# Side-chain choices for a nanobody against a CheX-like protein

The target is a chemotaxis phosphatase CheX-like domain-containing protein from Virgisporangium: MTTHEMPQESDLWAITEMIWASYLDPLGENPLMAGAAPHKDDDVHGSVSVTGAWDGQVVVTFSQVAAQRATAALLGIDFEEVSSADVMDAVGELVNIIGGSVKSLMPQPTVLSLPSVRTGPPGELVGTEMLVLTGTWMEEPVSIAVLESADAYAGTGGTSR

The starting binder is a 116-residue nanobody (VHH): EVKLVESGGGLVQPGGSLRLSCAASGSDSRFAIMGWYRQTPGKQRDLVADIRLSDRTRYGDSVKGRFTISRDNTKNTVYLQMNSLKPEDTAVYYCYGKHFGRGKYWGQGTQVTVSS

Computed backbone of the complex, before any changes:
Amino acid sequence: MTTHEMPQESDLWAITEMIWASYLDPLGENPLMAGAAPHKDDDVHGSVSVTGAWDGQVVVTFSQVAAQRATAALLGIDFEEVSSADVMDAVGELVNIIGGSVKSLMPQPTVLSLPSVRTGPPGELVGTEMLVLTGTWMEEPVSIAVLESADAYAGTGGTSR
Amino acid sequence: EVKLVESGGGLVQPGGSLRLSCAASGSDSRFAIMGWYRQTPGKQRDLVADIRLSDRTRYGDSVKGRFTISRDNTKNTVYLQMNSLKPEDTAVYYCYGKHFGRGKYWGQGTQVTVSS
């Protein structure tokens, strides 16, 4: 554990490049670009928790348009056919994939929670921001935050819930 | 390791009905889209119907109004109710599932034969 290299910002960017290449932009036409990602009141937020040898949370935030664009790509449907329910499902899957990739960079063993997805302004994040990626995808804000939990393990094995 | 298992095919008279089922099992068996394609010898598989997790549906033109697709997300199962069957509906019906961003997974197919 003490000799494990913790991930850095470049690792988070590598994860996003893989996600875009595999799922969101396989032709490479519209990459995620580093930059400011201002919040919007109708942003879509997906989160998962990681518990075990490392405790933390991964939160992915899309503008509504970026979330709809990601959903269209993941389902292989036209942007205009995307419903709000489709968005909630797709963002849940995206945060599950991104969270799994982040989890794989942490000391093991760990488990990944089920995703939680909501729309609205930014919520309160619990823990310390370990890594933050901000950028734009076709001029829409996207961000990823990795938080290290302040809730130290206190006698649970992380084997339930 | 995802497995799709079809059931409900068989022989039926014109005008009759059949209900197909397809259950997904194994790890990561929650599909974003589930549905049915059908194939006659010498032709490519044609879309019959599909349904999203959001319950939005799509139908092939030749089956609209006669077939109904539904899904039970708690069982990872899709159903195809086929009414007013015609000889032209004779085909092997393949269940498929699509994960977000991945290719399609196929069942082994079930024969539907409509003949008098």

The site comprises target residues S22, Y23, L74, L75, E81, A85, D86, D89, A90 and E93 in helices, and G76, I77 and S83 in loops. It sets a nonpolar patch beside an acidic stretch.

All three of the nanobody's binding loops, or CDRs, take part. In CDR1, I33 rests on target L75. In CDR2, R52 pairs with target E81 and D86, S54 meets target A85 and D86, and R56 lies against target S83. In CDR3, K98 touches target L75, F100 spans the leucines and the acidic helix, and G101 makes a backbone-to-backbone hydrogen bond with target L74.

Numbering runs sequentially along each chain, with no antibody scheme. Every edit is to the binder, and each variant is compared with the incumbent, the best design so far. All structures and binding outcomes here are computed, and only experiments could confirm them.

## CDR3 and the leucine patch

Is the F100H variant predicted to out-bind the starting design?

Result: No, it falls short. F100 lies against target L74, L75, D89, A90 and E93, whereas the histidine variant has no reliable placement on the target. Histidine keeps a flat ring, but a smaller and more polar one, which probably covers the leucines less well and costs more to take out of water.

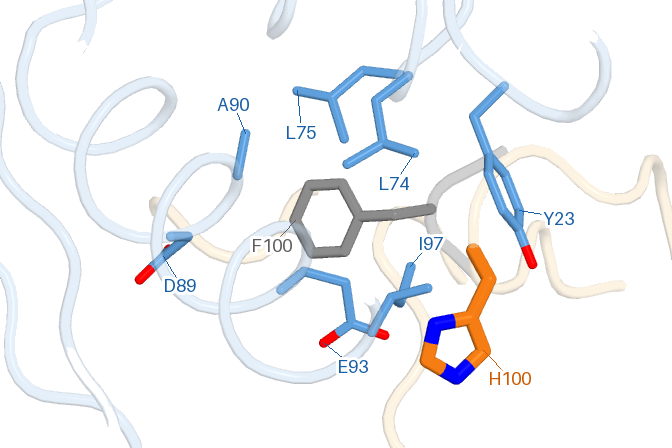
F100H near target L74, L75, D89, A90 and E93, with the old side chain gray, the new one orange and target residues blue. These views use one predicted model apiece and draw its polar contacts as dashes; the text goes by what most predictions agree on, which may be fewer bonds.

Pick the word for the F100Y variant's predicted binding: stronger or weaker?

Result: Neither; about equal. Tyrosine keeps the phenylalanine's contacts and adds a hydrogen bond to target D89. That bond may only repay the bonds to water that both partners give up, so an extra contact need not be a gain. The incumbent keeps F100.

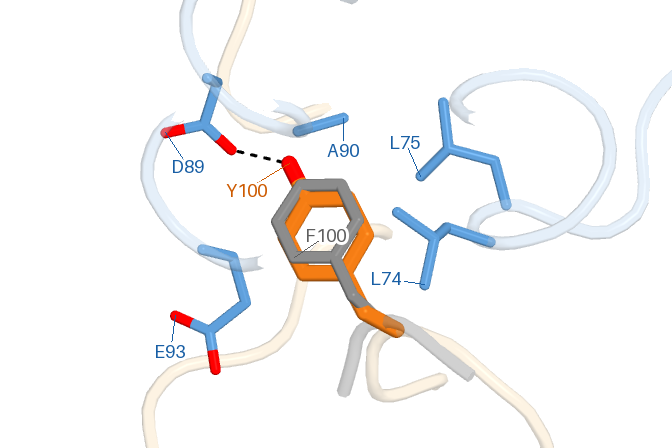
F100Y among target L74, L75, D89, A90 and E93.

Does R102G loosen the binder's modelled hold on the target?

Result: No, the predicted hold becomes firmer, and this variant is the new incumbent. Neither arginine nor glycine makes a lasting target contact here, so contacts do not explain the gain. Glycine might let CDR3 settle into a more suitable backbone shape.

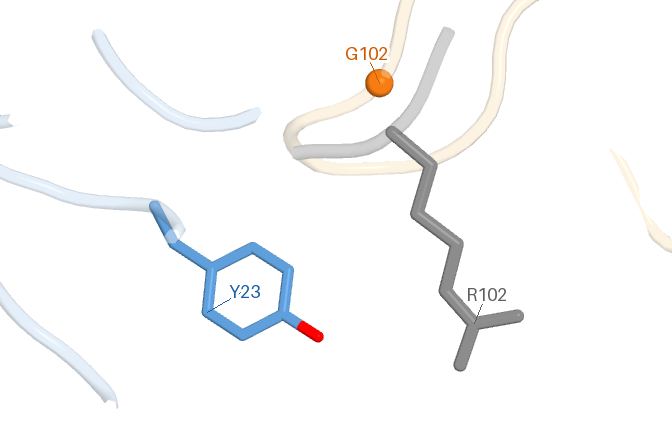
R102G, shown with target Y23.

## CDR2 and the acidic stretch

Can the R52K variant be expected to out-bind the incumbent?

Result: No, it falls far short. R52 forms salt bridges with target E81 and D86 and a hydrogen bond to the E81 backbone. With lysine, no dependable bound arrangement emerges. The charge is unchanged, which suggests that the position needs arginine's reach and its broad, flat array of hydrogen-bond donors.

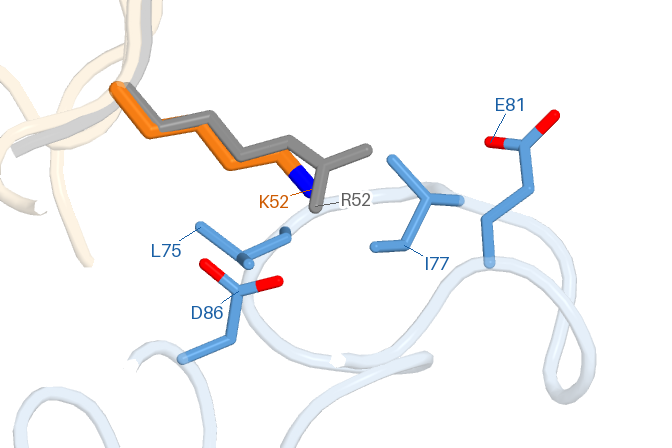
R52K laid onto the earlier design's pose, near target L75, I77, E81 and D86.

Is modelled binding stronger or weaker with R58K?

Result: Stronger, and the edit is carried forward. R58 has no consistent partner on the target, while K58 just grazes target E81. A lysine near a carboxylate may add useful attraction, though so light a touch is a thin explanation. The same exchange has opposite effects at binder positions 52 and 58, so its setting matters.

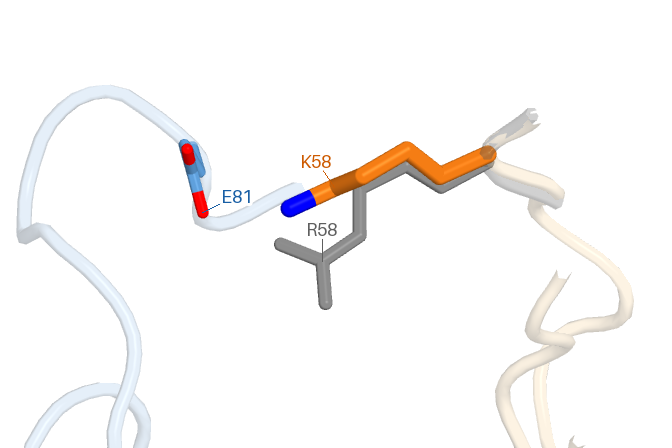
R58K beside target E81.

With K58 in place, does R52K reduce the predicted hold?

Result: Yes, the computed hold is greatly reduced. In the incumbent, R52 lies against target D86, pairs with both D86 and E81, and bonds to the E81 backbone. The lysine variant again cannot be placed with confidence, so K58 does not appear to stand in for this arginine.

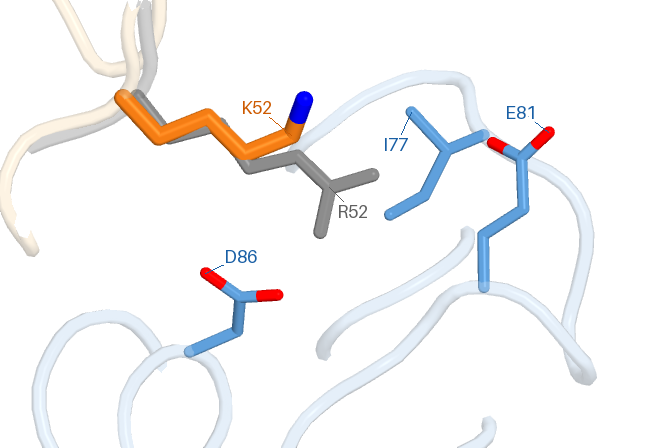
R52K overlaid on the earlier design's pose, with target I77, E81 and D86.

Can the L53K variant beat the incumbent in predicted binding?

Result: No, it ties, and L53 stays. Both leucine and lysine rest against target D89. Opposite charges might suggest a salt bridge, but none appears; the lysine's flexible hydrocarbon stem may simply do the leucine's job.

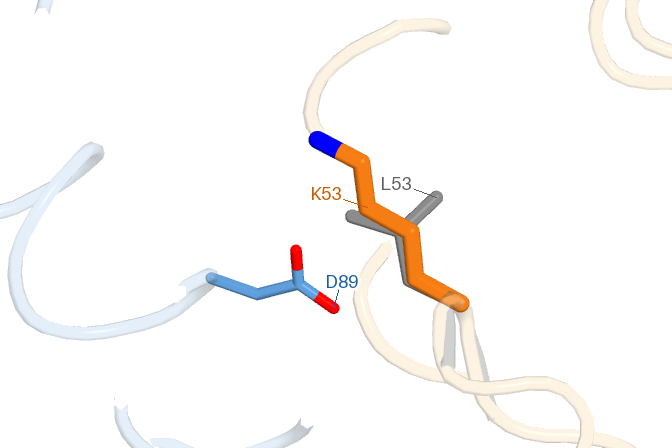
L53K next to target D89.

## Packing around target L75 and D89

Which word fits the I33F variant's expected binding, stronger or weaker?

Result: Weaker, by a wide margin. I33 sits against target L75, and with phenylalanine the complex has no trustworthy geometry. Both side chains are hydrophobic, so the likely problem is fit: a rigid ring may not suit the space that compact isoleucine fills.

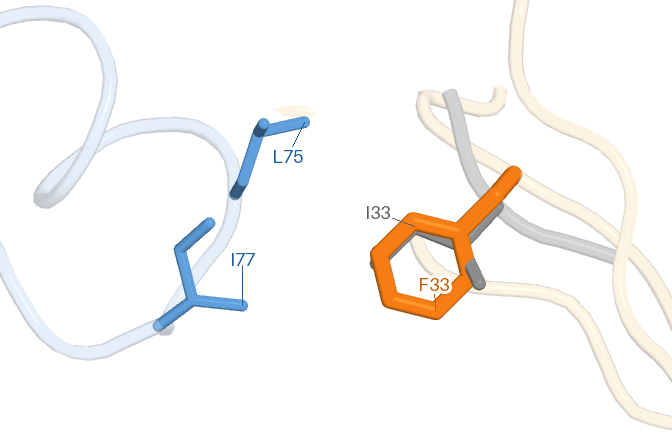
I33F beside target L75 and I77.

Does L53F weaken the binder's computed grip?

Result: Yes, the predicted grip is much weaker. L53 leans on target D89, while the phenylalanine variant finds no well-defined position. Since lysine is tolerated here, the position seems to accept an adaptable chain more readily than a broad, stiff ring beside the carboxylate.

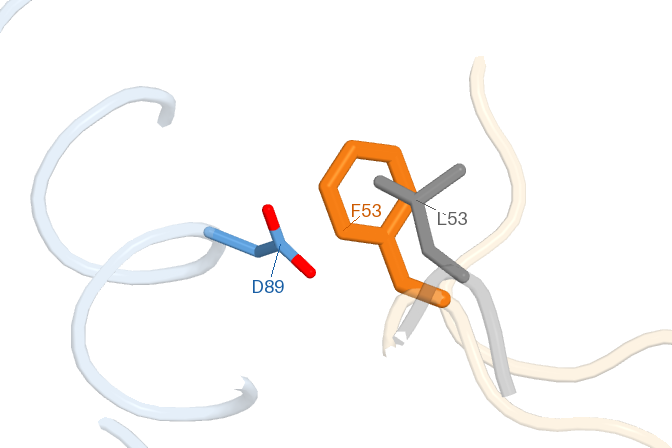
L53F laid onto the earlier design's pose, beside target D89.

Is the F100N variant modelled to out-bind the incumbent?

Result: No, it falls far behind. The ring's packing across target L74, L75, D89, A90 and E93 gives way to a complex too uncertain to read. Asparagine is small and polar. Taken with histidine's loss and tyrosine's tie, this suggests that the patch needs a broad, mostly nonpolar face.

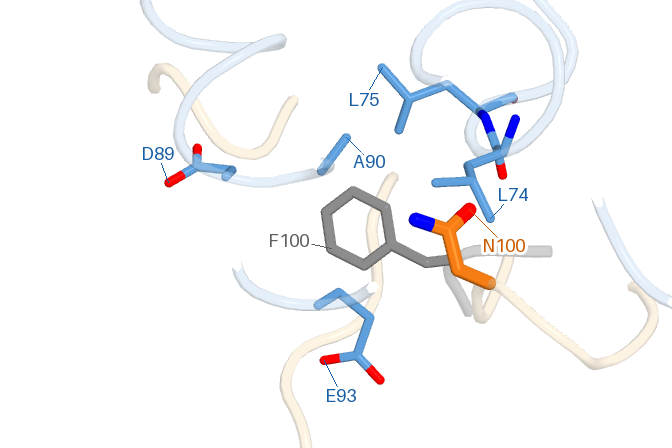
F100N overlaid on the earlier design's pose, among target L74, L75, D89, A90 and E93.

Does I33L make predicted binding stronger or weaker?

Result: Much weaker. Isoleucine contacts target L75, but the leucine variant yields no convincing bound structure. The two residues are isomers, so size and greasiness hardly change. Isoleucine branches closer to the backbone, and that shape may matter for meeting L75 or for supporting the binder's neighbouring side chains.

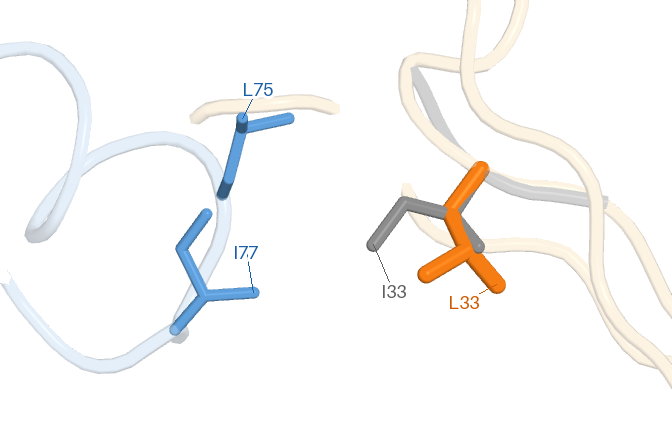
I33L set onto the earlier design's pose, near target L75 and I77.

## CDR2 around target S83 and D86

Does R56Q reduce how well the binder is expected to hold on?

Result: No, the modelled hold becomes firmer, and Q56 joins the incumbent. Before the edit, R56 only brushes target S83 and D86; glutamine settles against S83. A shorter, neutral, polar side chain may suit this small loop residue better. The gain comes even though binder R52 loses its salt bridge with target E81, so that particular pairing seems dispensable.

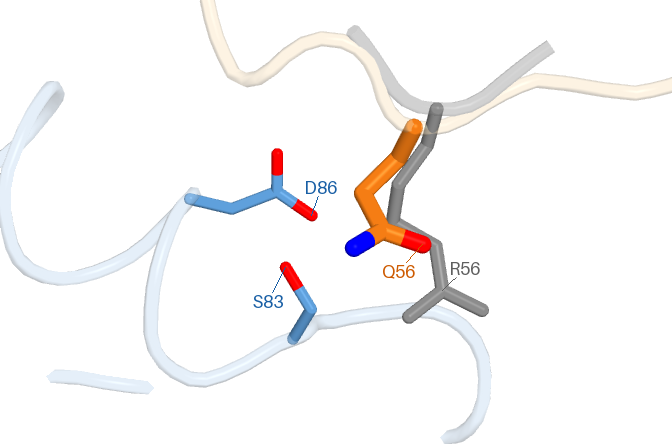
R56Q with target S83 and D86.

With Q56 adopted, can the R52K variant out-bind the incumbent in the prediction?

Result: No, it falls far short. R52 at this stage bonds to the backbone of target E81 and both touches and forms a salt bridge with target D86. The lysine variant's placement is unresolved. Arginine's advantage thus outlasts its E81 salt bridge, which points toward these other interactions.

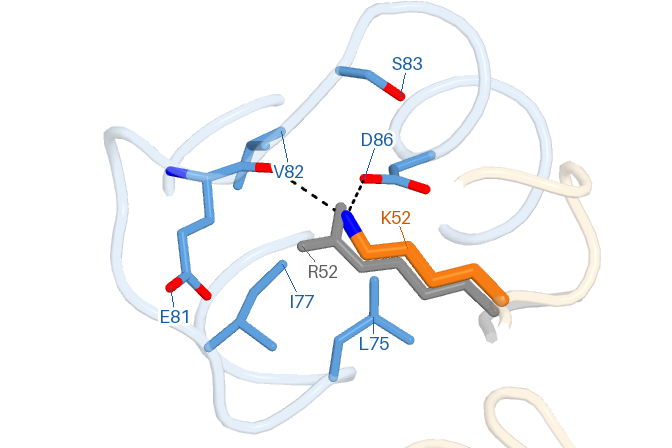
R52K among target L75, I77, E81, V82, S83 and D86.

## The core of the interface and its rim

Choose the word for the F100W variant's computed binding: stronger or weaker?

Result: Stronger, and W100 is carried forward. Tryptophan meets target L74, L75, D89, A90 and E93, just as phenylalanine does. Its larger ring system plausibly covers the leucines, the alanine and the carbon stems of the acidic residues more fully. That reading fits the losses with smaller, polar side chains and the tie with tyrosine, which adds no ring surface.

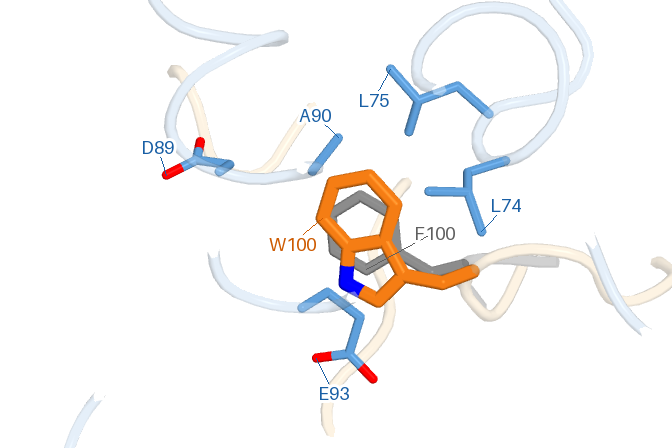
F100W among target L74, L75, D89, A90 and E93.

Does D55S lessen the predicted hold on the target?

Result: No, the computed hold is about the same, and D55 stays. Neither side chain keeps in contact with the target. Removing a negative charge could help against an acidic surface, but this one is probably too distant to matter.

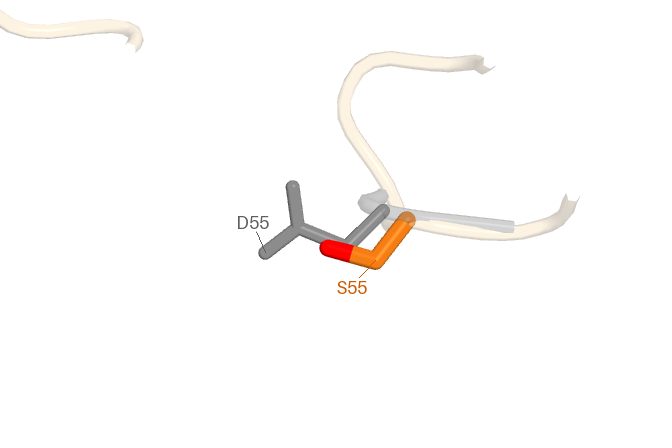
D55S, with no target residue near enough to be drawn.

Can the I33R variant be expected to bind better than the incumbent?

Result: No, it falls far short. Arginine trades isoleucine's packing against target L75 for a hydrogen bond to the L75 backbone and a contact with target I77. CDR2 changes too. Binder R52 gains contact with target I77 and a salt bridge with E81, but stops packing against D86. Binder S54 loses its packing against target D86 and its backbone hydrogen bond to D89. The new interactions apparently cannot repay the lost nonpolar contact and the looser seating on the acidic helix.

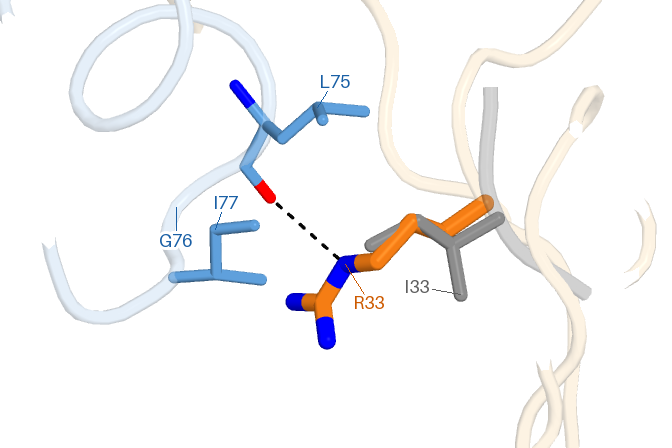
I33R beside target L75, G76 and I77.

With W100 present, is predicted binding stronger or weaker after R52K?

Result: Far weaker. This time lysine reproduces arginine's contacts, bonding to the backbone of target E81 and packing and pairing with target D86. The losses lie with its neighbours: binder S54 gives up its packing against target D86 and its backbone hydrogen bond to D89, and binder Q56 leaves target S83. Arginine's geometry may therefore help seat the whole loop, which would fit each earlier R52K outcome.

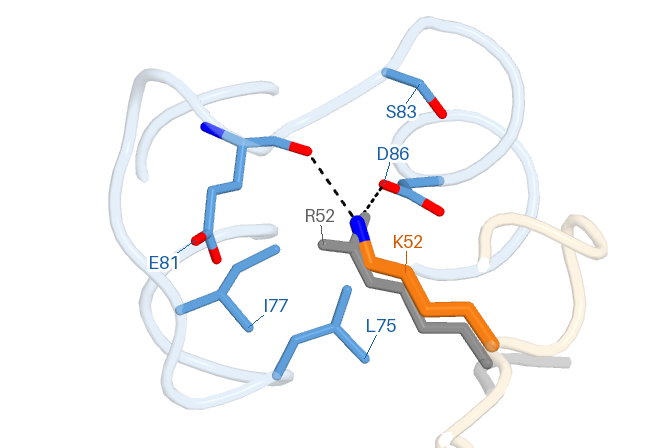
R52K near target L75, I77, E81, S83 and D86.

In the incumbent carrying Q56 and W100, does L53K reduce the modelled hold?

Result: No, the predicted hold is essentially unaffected. L53 now only skims target D89, and lysine lies more fully against it, again without a salt bridge. As before, a flexible chain seems tolerated without adding much. The incumbent keeps L53.

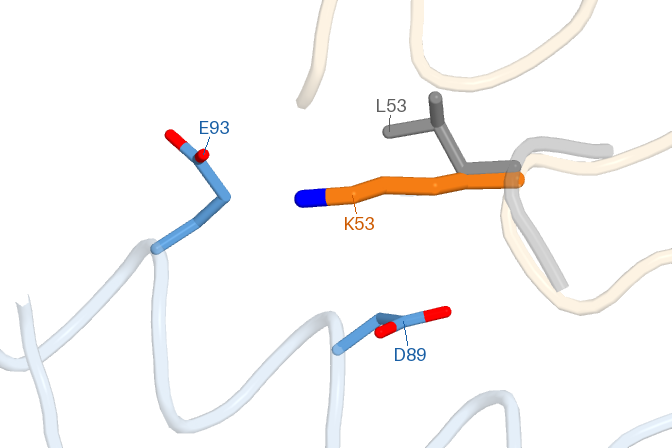
L53K with target D89 and E93.

## The whole interface

The best design carries R56Q, R58K, F100W and R102G: EVKLVESGGGLVQPGGSLRLSCAASGSDSRFAIMGWYRQTPGKQRDLVADIRLSDQTKYGDSVKGRFTISRDNTKNTVYLQMNSLKPEDTAVYYCYGKHWGGGKYWGQGTQVTVSS

It is predicted to bind far better than the starting design, and its modelled interface is of moderate confidence. In that structure, binder K58 forms a salt bridge with target E81.

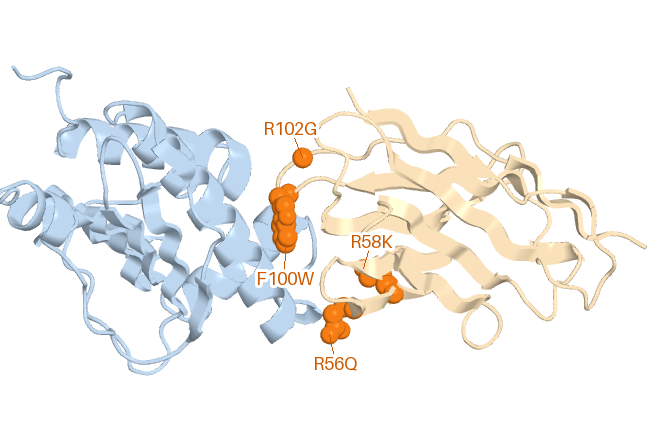
The whole final complex, with the target pale blue, the binder pale orange and the side chains that differ from the start as orange spheres.

On the target's nonpolar patch, the predictions favor a large aromatic at binder position 100. Tryptophan does best, phenylalanine and tyrosine come next, and the smaller, polar histidine and asparagine are to be avoided. At binder position 33, against target L75, they favor isoleucine by a wide margin over leucine, phenylalanine and arginine.

Along the acidic stretch, the predictions favor arginine at binder position 52, engaging target D86 and the backbone of E81; lysine is a poor substitute in every setting tried. They also favor glutamine at 56 against target S83 and lysine at 58 near target E81. Binder S54, with its bonds to target D86 and D89, and binder K98 and G101 at the leucines complete the interface, though no variant tests them.

At the binder's rim, the predictions favor glycine over arginine at 102, accept aspartate or serine at 55, and allow leucine or lysine at 53 while disfavoring phenylalanine. Acidic as the site is, no edit that makes the binder more positive improves predicted binding. What the predictions favor is broad nonpolar cover over the leucines and side chains shaped to keep CDR2 seated on the acidic helix.